Q: A tryptophan in a loop of the target, an SMI1/KNR4 family protein, meets all three CDRs of this nanobody. These are the starting sequences.

Target: MNGDRIRVEQTLTAWHRIETWLGEYAPRSHRRLPPPASEEEIRAVERELDLVIPADVRAFYRLHNGTGPDADFEWPTWDGPLPIPEGAWDPEQDPSGYVLPDGGIGPLEKVTYWIDGPAGYGREEEPQQRYLAFVASDPDGFYGLFADCTPGAGYGGLGSYAEADVPTPGSWPSFAAYLTAVADALHDGRGVGTDTDVPGVLHRSLLWDDPRSPSQQDWEPFRG

Nanobody: QVQLQESGGGLVQAGGSLRLSCAASRSISYPVYMNWYRQPPGMQRELVATILSAANINYADSVKGRFTISRDRARNTVYLQMNSLKPEDTGVYYCNAIKLHFWVNGYNEYWGQGTQVTVSS

In silico complex, binder last:
């Protein structure tokens, strides 16, 4: 109870720091932040997935139903030597919703459909396990972070997931801690932890990228 | 800075086995393809195996059934187990990582320095 209030306050403070940065340096990313999810949408996810969303994650959804639209992106077709994305980047289709180093926060309607990933993984063997895959680095929700909604000592922590791999709990003690680390890294112009990707700007949108070999020519690292 | 370092190459008799390792100096965030290429003497570099996840592993036809790619995410390491080696498998083996950036239709690419594999008859 005390811990929930503290984590909610920490989350809202960290997100305010992130959103202020977006407004100043990445206004395309800022402009595309969705309106709040309704309480009914939140409760519908909890019913459908049979879980209780942690208070700090819920507090974010009360501000924004995700972090913005997904890109129109197709997985690389490869029947040759290298699985490289096809097509040119189009600034008009900029998927500004990917504002976190681990991707974007999915809107609740997408999160329920990511159930075939980590939310459902291993529940036959571990019937009490409840994972909410809510951060994704791809539009199909195959890779990203989950909230551990399993009752018990791990409740409210974040773990990482990847398609068909065993999900790894314990990456972060809470969503609040994660967003605080992201806000600190963003303002300092550095990667979160040991990540190679640092914050920068591409056509008025936030992109976390490697400054030694950026994925796009016009990307510029932010120097805090 | 990501640096990829291969090890485990060497000289082996036909029919033998080797296990190559590729260690990344830092974690590369998902989604990332980890790949093995080889360059036979006097020939172009060719894809041997690729792993994105346990459900997304692919092999060149010439090595299917003999080679196995695997990844230890905790150690930032990818492996290539090579069994039933043939003289045709001789070449420099390279580790490669392709990190996808979906929202910009882009990628980062990292290469190792290579390790020599020689299969004698």
């Amino acid at each position: 109870m005390n811990g929930d209030r503290i984590r909610v306050e920490q989350t809202l403070t960290a997100w305010h720091r992130i959103e202020t940065w977006l407004g100043e340096y990445a206004p395309r990313s800022h402009r595309r932040l969705p309106p709040p999810a309704s309480e009914e949408e939140i409760r519908a996810v909890e019913r459908e997935l049979d879980l209780v969303i942690p208070a700090d994650v819920r507090a974010f959804y009360r501000l924004h139903n995700g972090t913005g639209p997904d890109a129109d992106f197709e997985w690389p077709t490869w029947d040759g030597p290298l699985p490289i994305p096809e097509g040119a980047w189009d600034p008009e289709q900029d998927p500004s919703g990917y504002v976190l180093p681990d991707g974007g926060i999915g809107p609740l309607e997408k999160v329920t459909y990511w159930i075939d990933g980590p939310a459902g993984y291993g529940r036959e063997e571990e019937p009490q396990q409840r994972y909410l895959a809510f951060v994704a680095s791809d539009p199909d929700g195959f890779y990203g972070l989950f909230a551990d909604c399993t009752p018990g000592a791990g409740y409210g922590g974040l773990g990482s997931y990847a398609e068909a791999d065993v999900p790894t709990p314990g990456s972060w003690p809470s969503f609040a801690a994660y967003l605080t680390a992201v806000a600190d890294a963003l303002h300092d112009g550095r990667g979160v932890g040991t990540d190679t990707d640092v914050p920068g700007v591409l056509h008025r949108s936030l992109l976390w990228d490697d400054p030694r070999s950026p994925s796009q020519q016009d990307w510029e690292p932010f120097r805090g | 800075q990501v640096q990829l370092q291969e090890s485990g190459g060497g000289l082996v008799q036909a029919g033998g086995s080797l296990r190559l390792s590729c260690a990344a100096s830092r974690s590369i965030s998902y989604p990332v393809y980890m790949n093995w290429y080889r360059q036979p003497p006097g020939m172009q570099r060719e894809l041997v195996a690729t792993i994105l996840s346990a459900a997304n592993i692919n092999y060149a036809d010439s090595v299917k059934g003999r080679f196995t790619i695997s990844r230890d995410r905790a150690r930032n390491t990818v492996y290539l187990q090579m069994n039933s080696l043939k003289p045709e498998d001789t070449g420099v083996y390279y580790c490669n990582a392709i990190k996808l950036h979906f929202w910009v239709n882009g990628y980062n690419e990292y290469w190792g320095q290579g390790t020599q594999v020689t299969v004698s008859s």

What surrounds that tryptophan?

A: It is W75, in a site of aromatic rings, prolines and many acidic residues. Each chain is numbered sequentially, without an antibody scheme. All structures and binding effects here are computed rather than measured.

Q: Taking the parent to be the best design so far, what is the net effect of S29T/W103I?

A: No net change in binding is predicted, so the parent stays. In CDR3, I103 keeps the tryptophan's contacts with target P95 and Y98 but trades L207 for A71. In CDR1, S29 grazes target D195 and D197, whereas T29 rests against target D102. Binder L52 loses target W75.

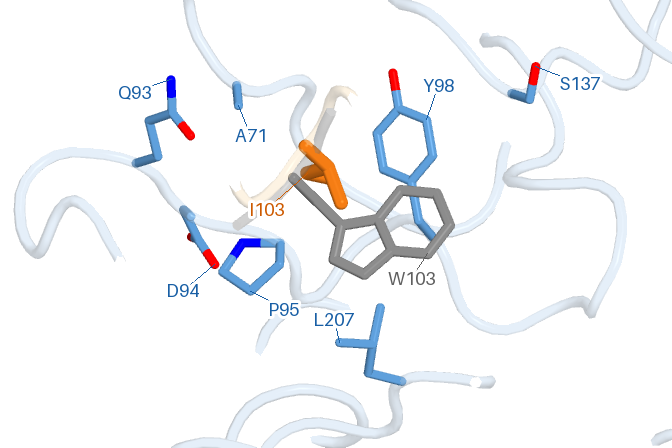
W103I, with the old side chain gray, the new one orange, and target residues including A71, P95 and Y98 blue. These views use one predicted model apiece and draw its polar contacts as dashes; the text follows the consensus of the predictions, so the two can differ.

Q: Would V104I disrupt binding?

A: Yes, predicted binding weakens. In CDR3, V104 nestles against target W89, L202, L207 and Q216. Isoleucine keeps only Q216, including the backbone hydrogen bond, which suggests that its extra carbon fits this hydrophobic patch poorly.

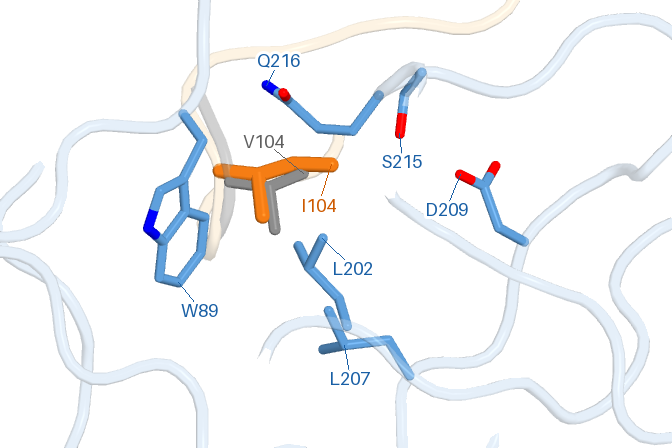
V104I beside target W89, L202, L207 and Q216.

Q: Does the W103F variant bind more tightly or more loosely than the parent?

A: More loosely, by prediction. The smaller ring still touches target P95, Y98 and L207, so local contacts don't explain it. Elsewhere, binder R26 loses its hydrogen bond to the backbone of target T194.

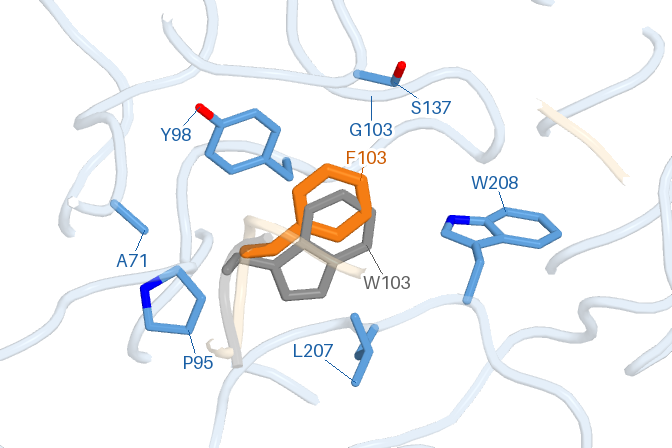
W103F among target P95, Y98 and L207.

Q: Is F102E tolerated without loss of affinity?

A: No, modelled affinity falls. This CDR3 phenylalanine lies against target F73, W75, D138 and P139. Glutamate keeps the aromatic contacts but brings negative charge close to D138, probably causing repulsion.

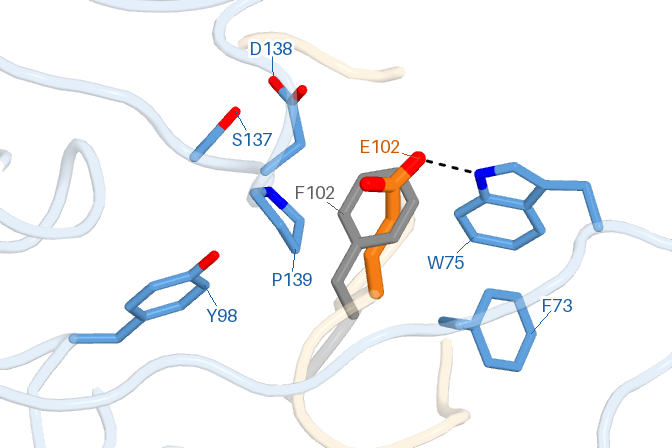
F102E near target F73, W75, D138 and P139.

Q: Does F102P favor or disfavor binding?

A: It favors predicted binding, and this variant becomes the parent. Proline retains target F73 and D138 while giving up W75 and P139. Contacts alone don't explain the gain; proline's restricted backbone may help hold CDR3 in a suitable shape.

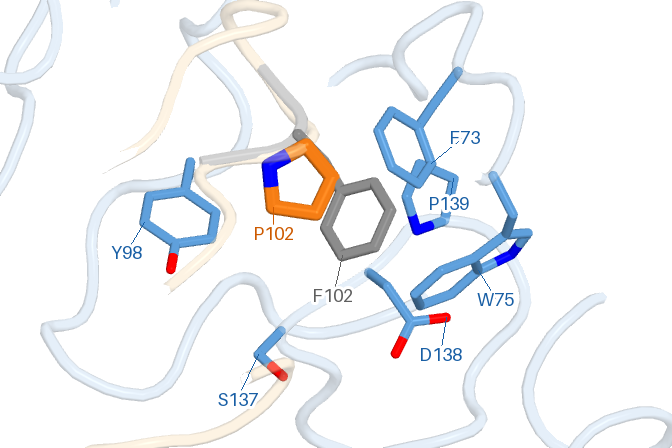
F102P near target F73, W75, D138 and P139.

Q: What is the net effect of T50D/I98L?

A: Essentially none is predicted, and neither edit is kept. In CDR2, aspartate sits against target W78 as threonine does. CDR3 position 98 stays marginal, brushing target I84 before and L82 after.

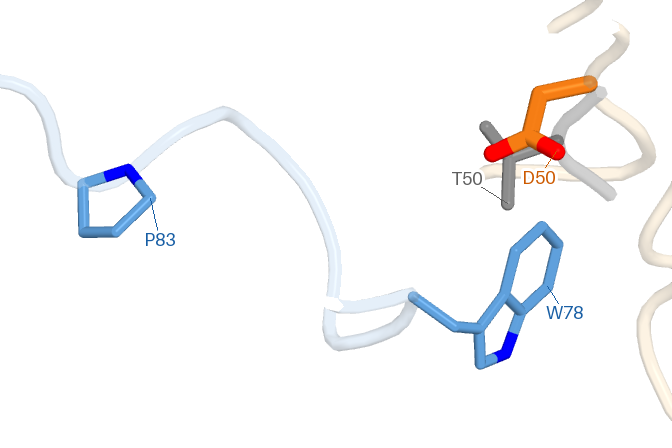
T50D beside target W78 and P83.

Q: Would A55M/V104M disrupt binding?

A: Yes, a large loss is predicted. In CDR2, A55 skims target E163 and A164, while M55 settles against A164. M104 exchanges target P95 for D209, keeping L202, L207 and Q216, and binder Y30 gains a hydrogen bond to target D165. The longer side chain at 104 may fit poorly, but either edit could be responsible.

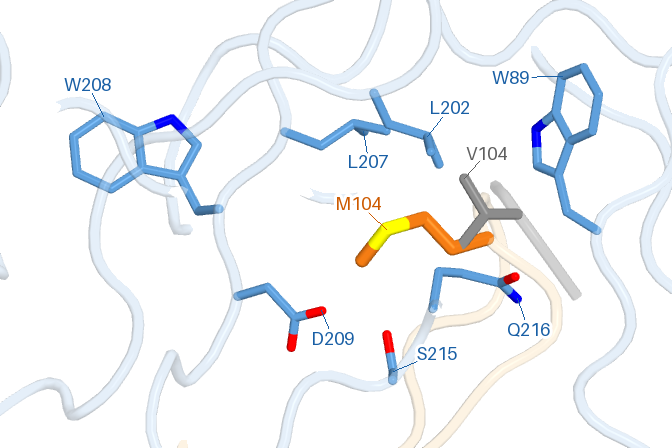
V104M among target L202, L207, D209 and Q216.

Q: Does G106Q make binding tighter or looser?

A: Looser, in the model. This CDR3 glycine hardly reaches target S215 and Q216, and glutamine makes fuller contact with both. That leaves the loss unexplained, though the loop may need glycine's backbone freedom.

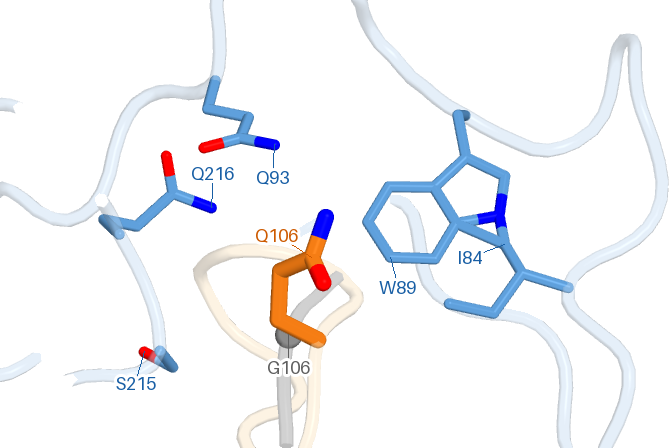
G106Q beside target S215 and Q216.

Q: Is V104L/Y107H tolerated without loss of affinity?

A: No, computed affinity drops. L104 keeps valine's neighbors, but its backbone hydrogen bond moves from target Q216 to Q93. Further along CDR3, H107 rests on target I84 and P85 as tyrosine does, while binder H101 loses its packing against target D209. The edits' effects cannot be separated.

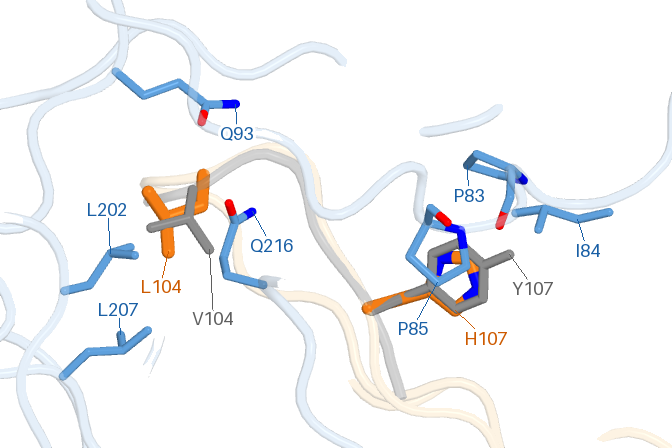
V104L/Y107H with target I84, P85, Q93, L207 and Q216.

Q: Does K99S favor or disfavor binding?

A: It strongly disfavors predicted binding. In CDR3, K99 forms a salt bridge with target D197, which short, neutral serine cannot replace. That pairing probably anchors the loop, but the variant cannot be placed reliably on the target, so its contacts are unknown.

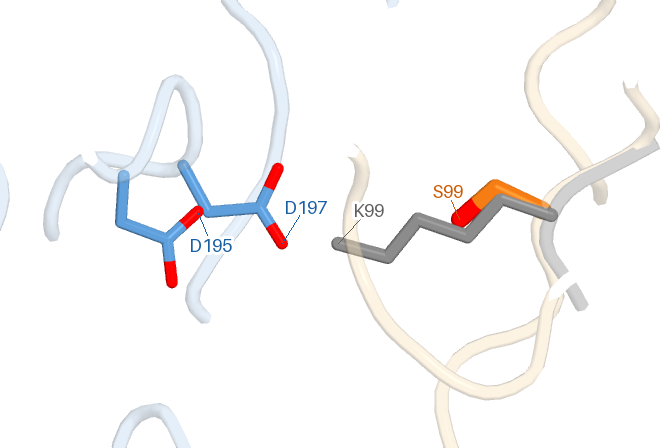
K99S laid onto the parent's pose, near target D195 and D197.

Q: What is the net effect of Y33I/W103A?

A: A predicted gain in binding, making this the new parent. In CDR1, Y33 leans on target P76, which isoleucine only grazes. A103 keeps target P95 and Y98 but releases A71 and G97. New hydrogen bonds involving backbone atoms join binder R26, S27 and L52 to target D195, T196 and Y143, respectively. The smaller side chains may let the nanobody seat differently, though neither edit can be credited alone.

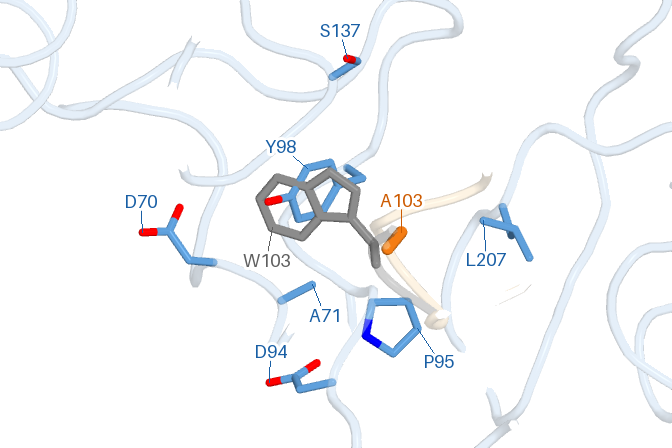
W103A among target A71, P95 and Y98.

Q: Would Y110F disrupt binding?

A: Yes, weaker binding is expected. At the end of CDR3, Y110 touches and hydrogen-bonds to target D210. Phenylalanine keeps the contact without the bond, suggesting that the hydroxyl matters. CDR1 also shifts: S29 and Y30 gain hydrogen bonds to target D102 and P101, while binder S27, Y30 and L52 lose contacts with target T196, Y143 and W75, respectively.

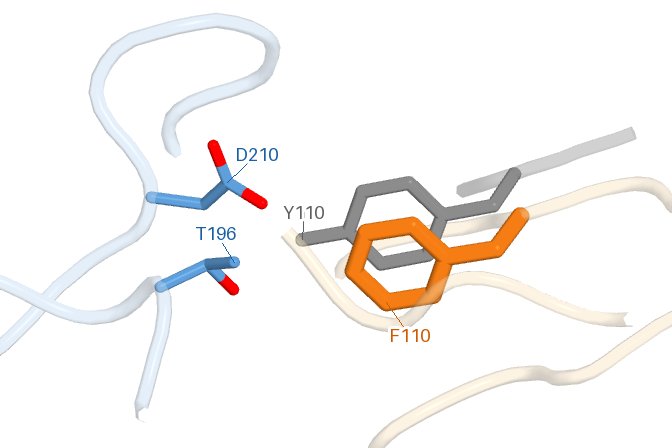
Y110F beside target T196 and D210.

Q: Does the R26Y/Y110L variant bind more tightly or more loosely?

A: More loosely, as modelled. In CDR1, R26 hydrogen-bonds to the target backbone at T194 and D195 and lies along T196; tyrosine merely brushes T194. L110 loses the bond to target D210 and scarcely reaches it. Binder I33 picks up target W78, but binder Q1, V2 and S27 lose contacts, suggesting that this edge of the interface loosens.

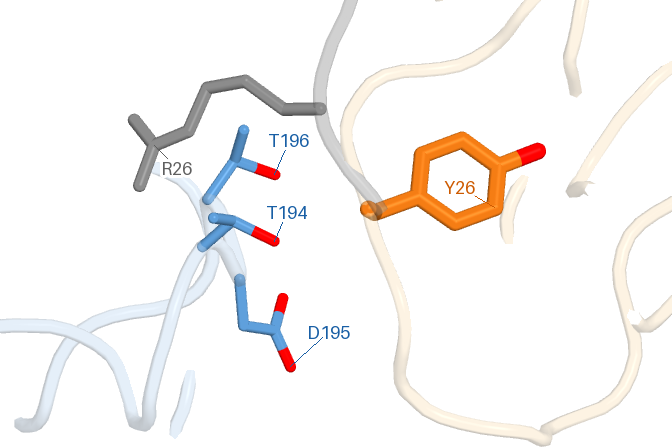
R26Y beside target T194, D195 and T196.

Q: Is I33Y/P102F tolerated without loss of affinity?

A: No, restoring these starting residues lowers predicted affinity. Y33 reaches target P76, W78 and L82, and F102 touches target F73, S137 and D138 just as proline does. The cost may lie elsewhere: binder L52 and S53 lose hydrogen bonds to target Y143 and E163, and binder Y107 leaves target P83.

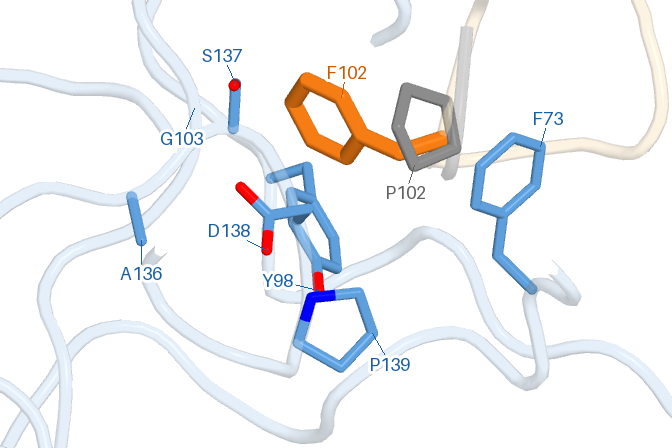
P102F near target F73, S137 and D138.

Q: Does S29L/P102E favor or disfavor binding?

A: It is predicted to disfavor binding heavily. In the parent, S29 grazes target D195 and D197, and P102 meets target F73, S137 and D138. No trustworthy arrangement emerges for the variant. Repulsion from D138 would agree with F102E, although S29L may contribute.

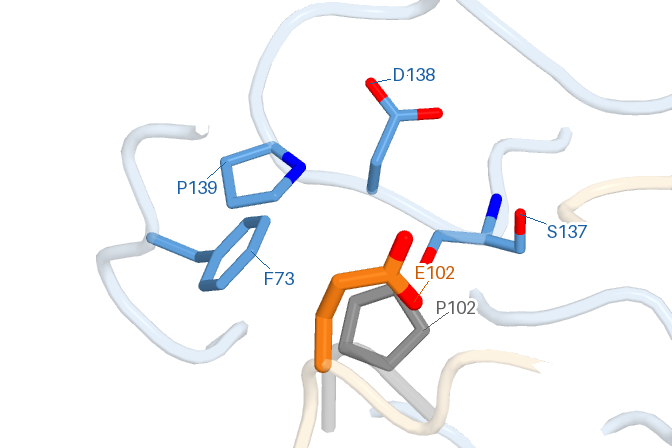
P102E near target F73, S137, D138 and P139.

Q: What is the net effect of V104Y?

A: A net loss in computed binding. Tyrosine adds target W89 and L202 to valine's P95, L207 and Q216, and its backbone hydrogen-bonds to Q216. Binder S29 gains bonds to target D102 and S137, but binder R26 loses its bonds to target T194 and D195, and binder Q1 leaves target R212. Accommodating the ring may displace the nanobody.

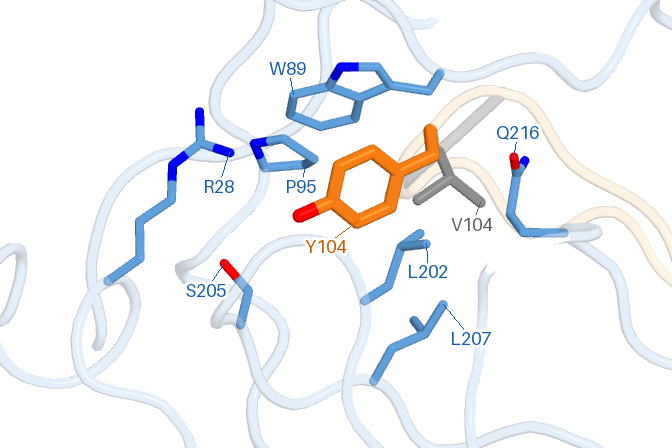
V104Y among target W89, P95, L202, L207 and Q216.

Q: Which design is best overall?

A: The one carrying Y33I/F102P/W103A, predicted to bind far better than the start, with a confidently modelled interface.

Its sequence: QVQLQESGGGLVQAGGSLRLSCAASRSISYPVIMNWYRQPPGMQRELVATILSAANINYADSVKGRFTISRDRARNTVYLQMNSLKPEDTGVYYCNAIKLHPAVNGYNEYWGQGTQVTVSS

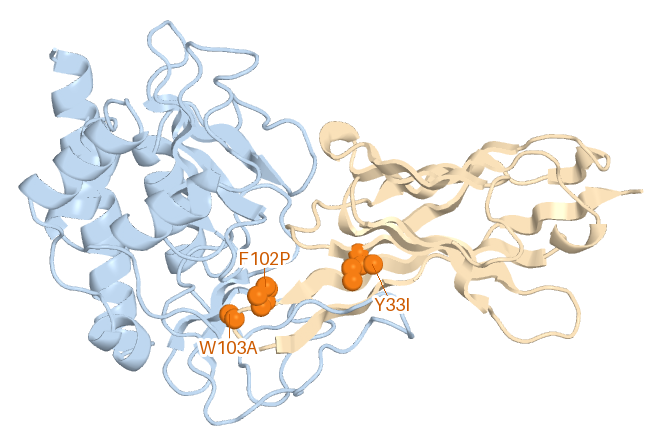
The final complex, with the target pale blue, the nanobody pale orange, and the Y33I/F102P/W103A side chains as orange spheres.

Q: What does this target want from a binder?

A: The predictions favor positive charges and hydrogen-bond donors facing its acidic loops: binder K99 for target D197, Y110 for D210, and R26 for the backbone at T194 and D195. Other modelled contacts, untested by edits, pair binder R73 with target D165, binder H101 and N108 with target D209, and the nonpolar binder residues P31, L52 and L100 with target W75.

In CDR3 they favor compact residues: proline at 102, valine at 104, glycine at 106, and alanine at 103 when paired with isoleucine at 33 in CDR1. They argue against glutamate beside target D138, larger side chains at binder position 104, and removing K99's charge or Y110's hydroxyl.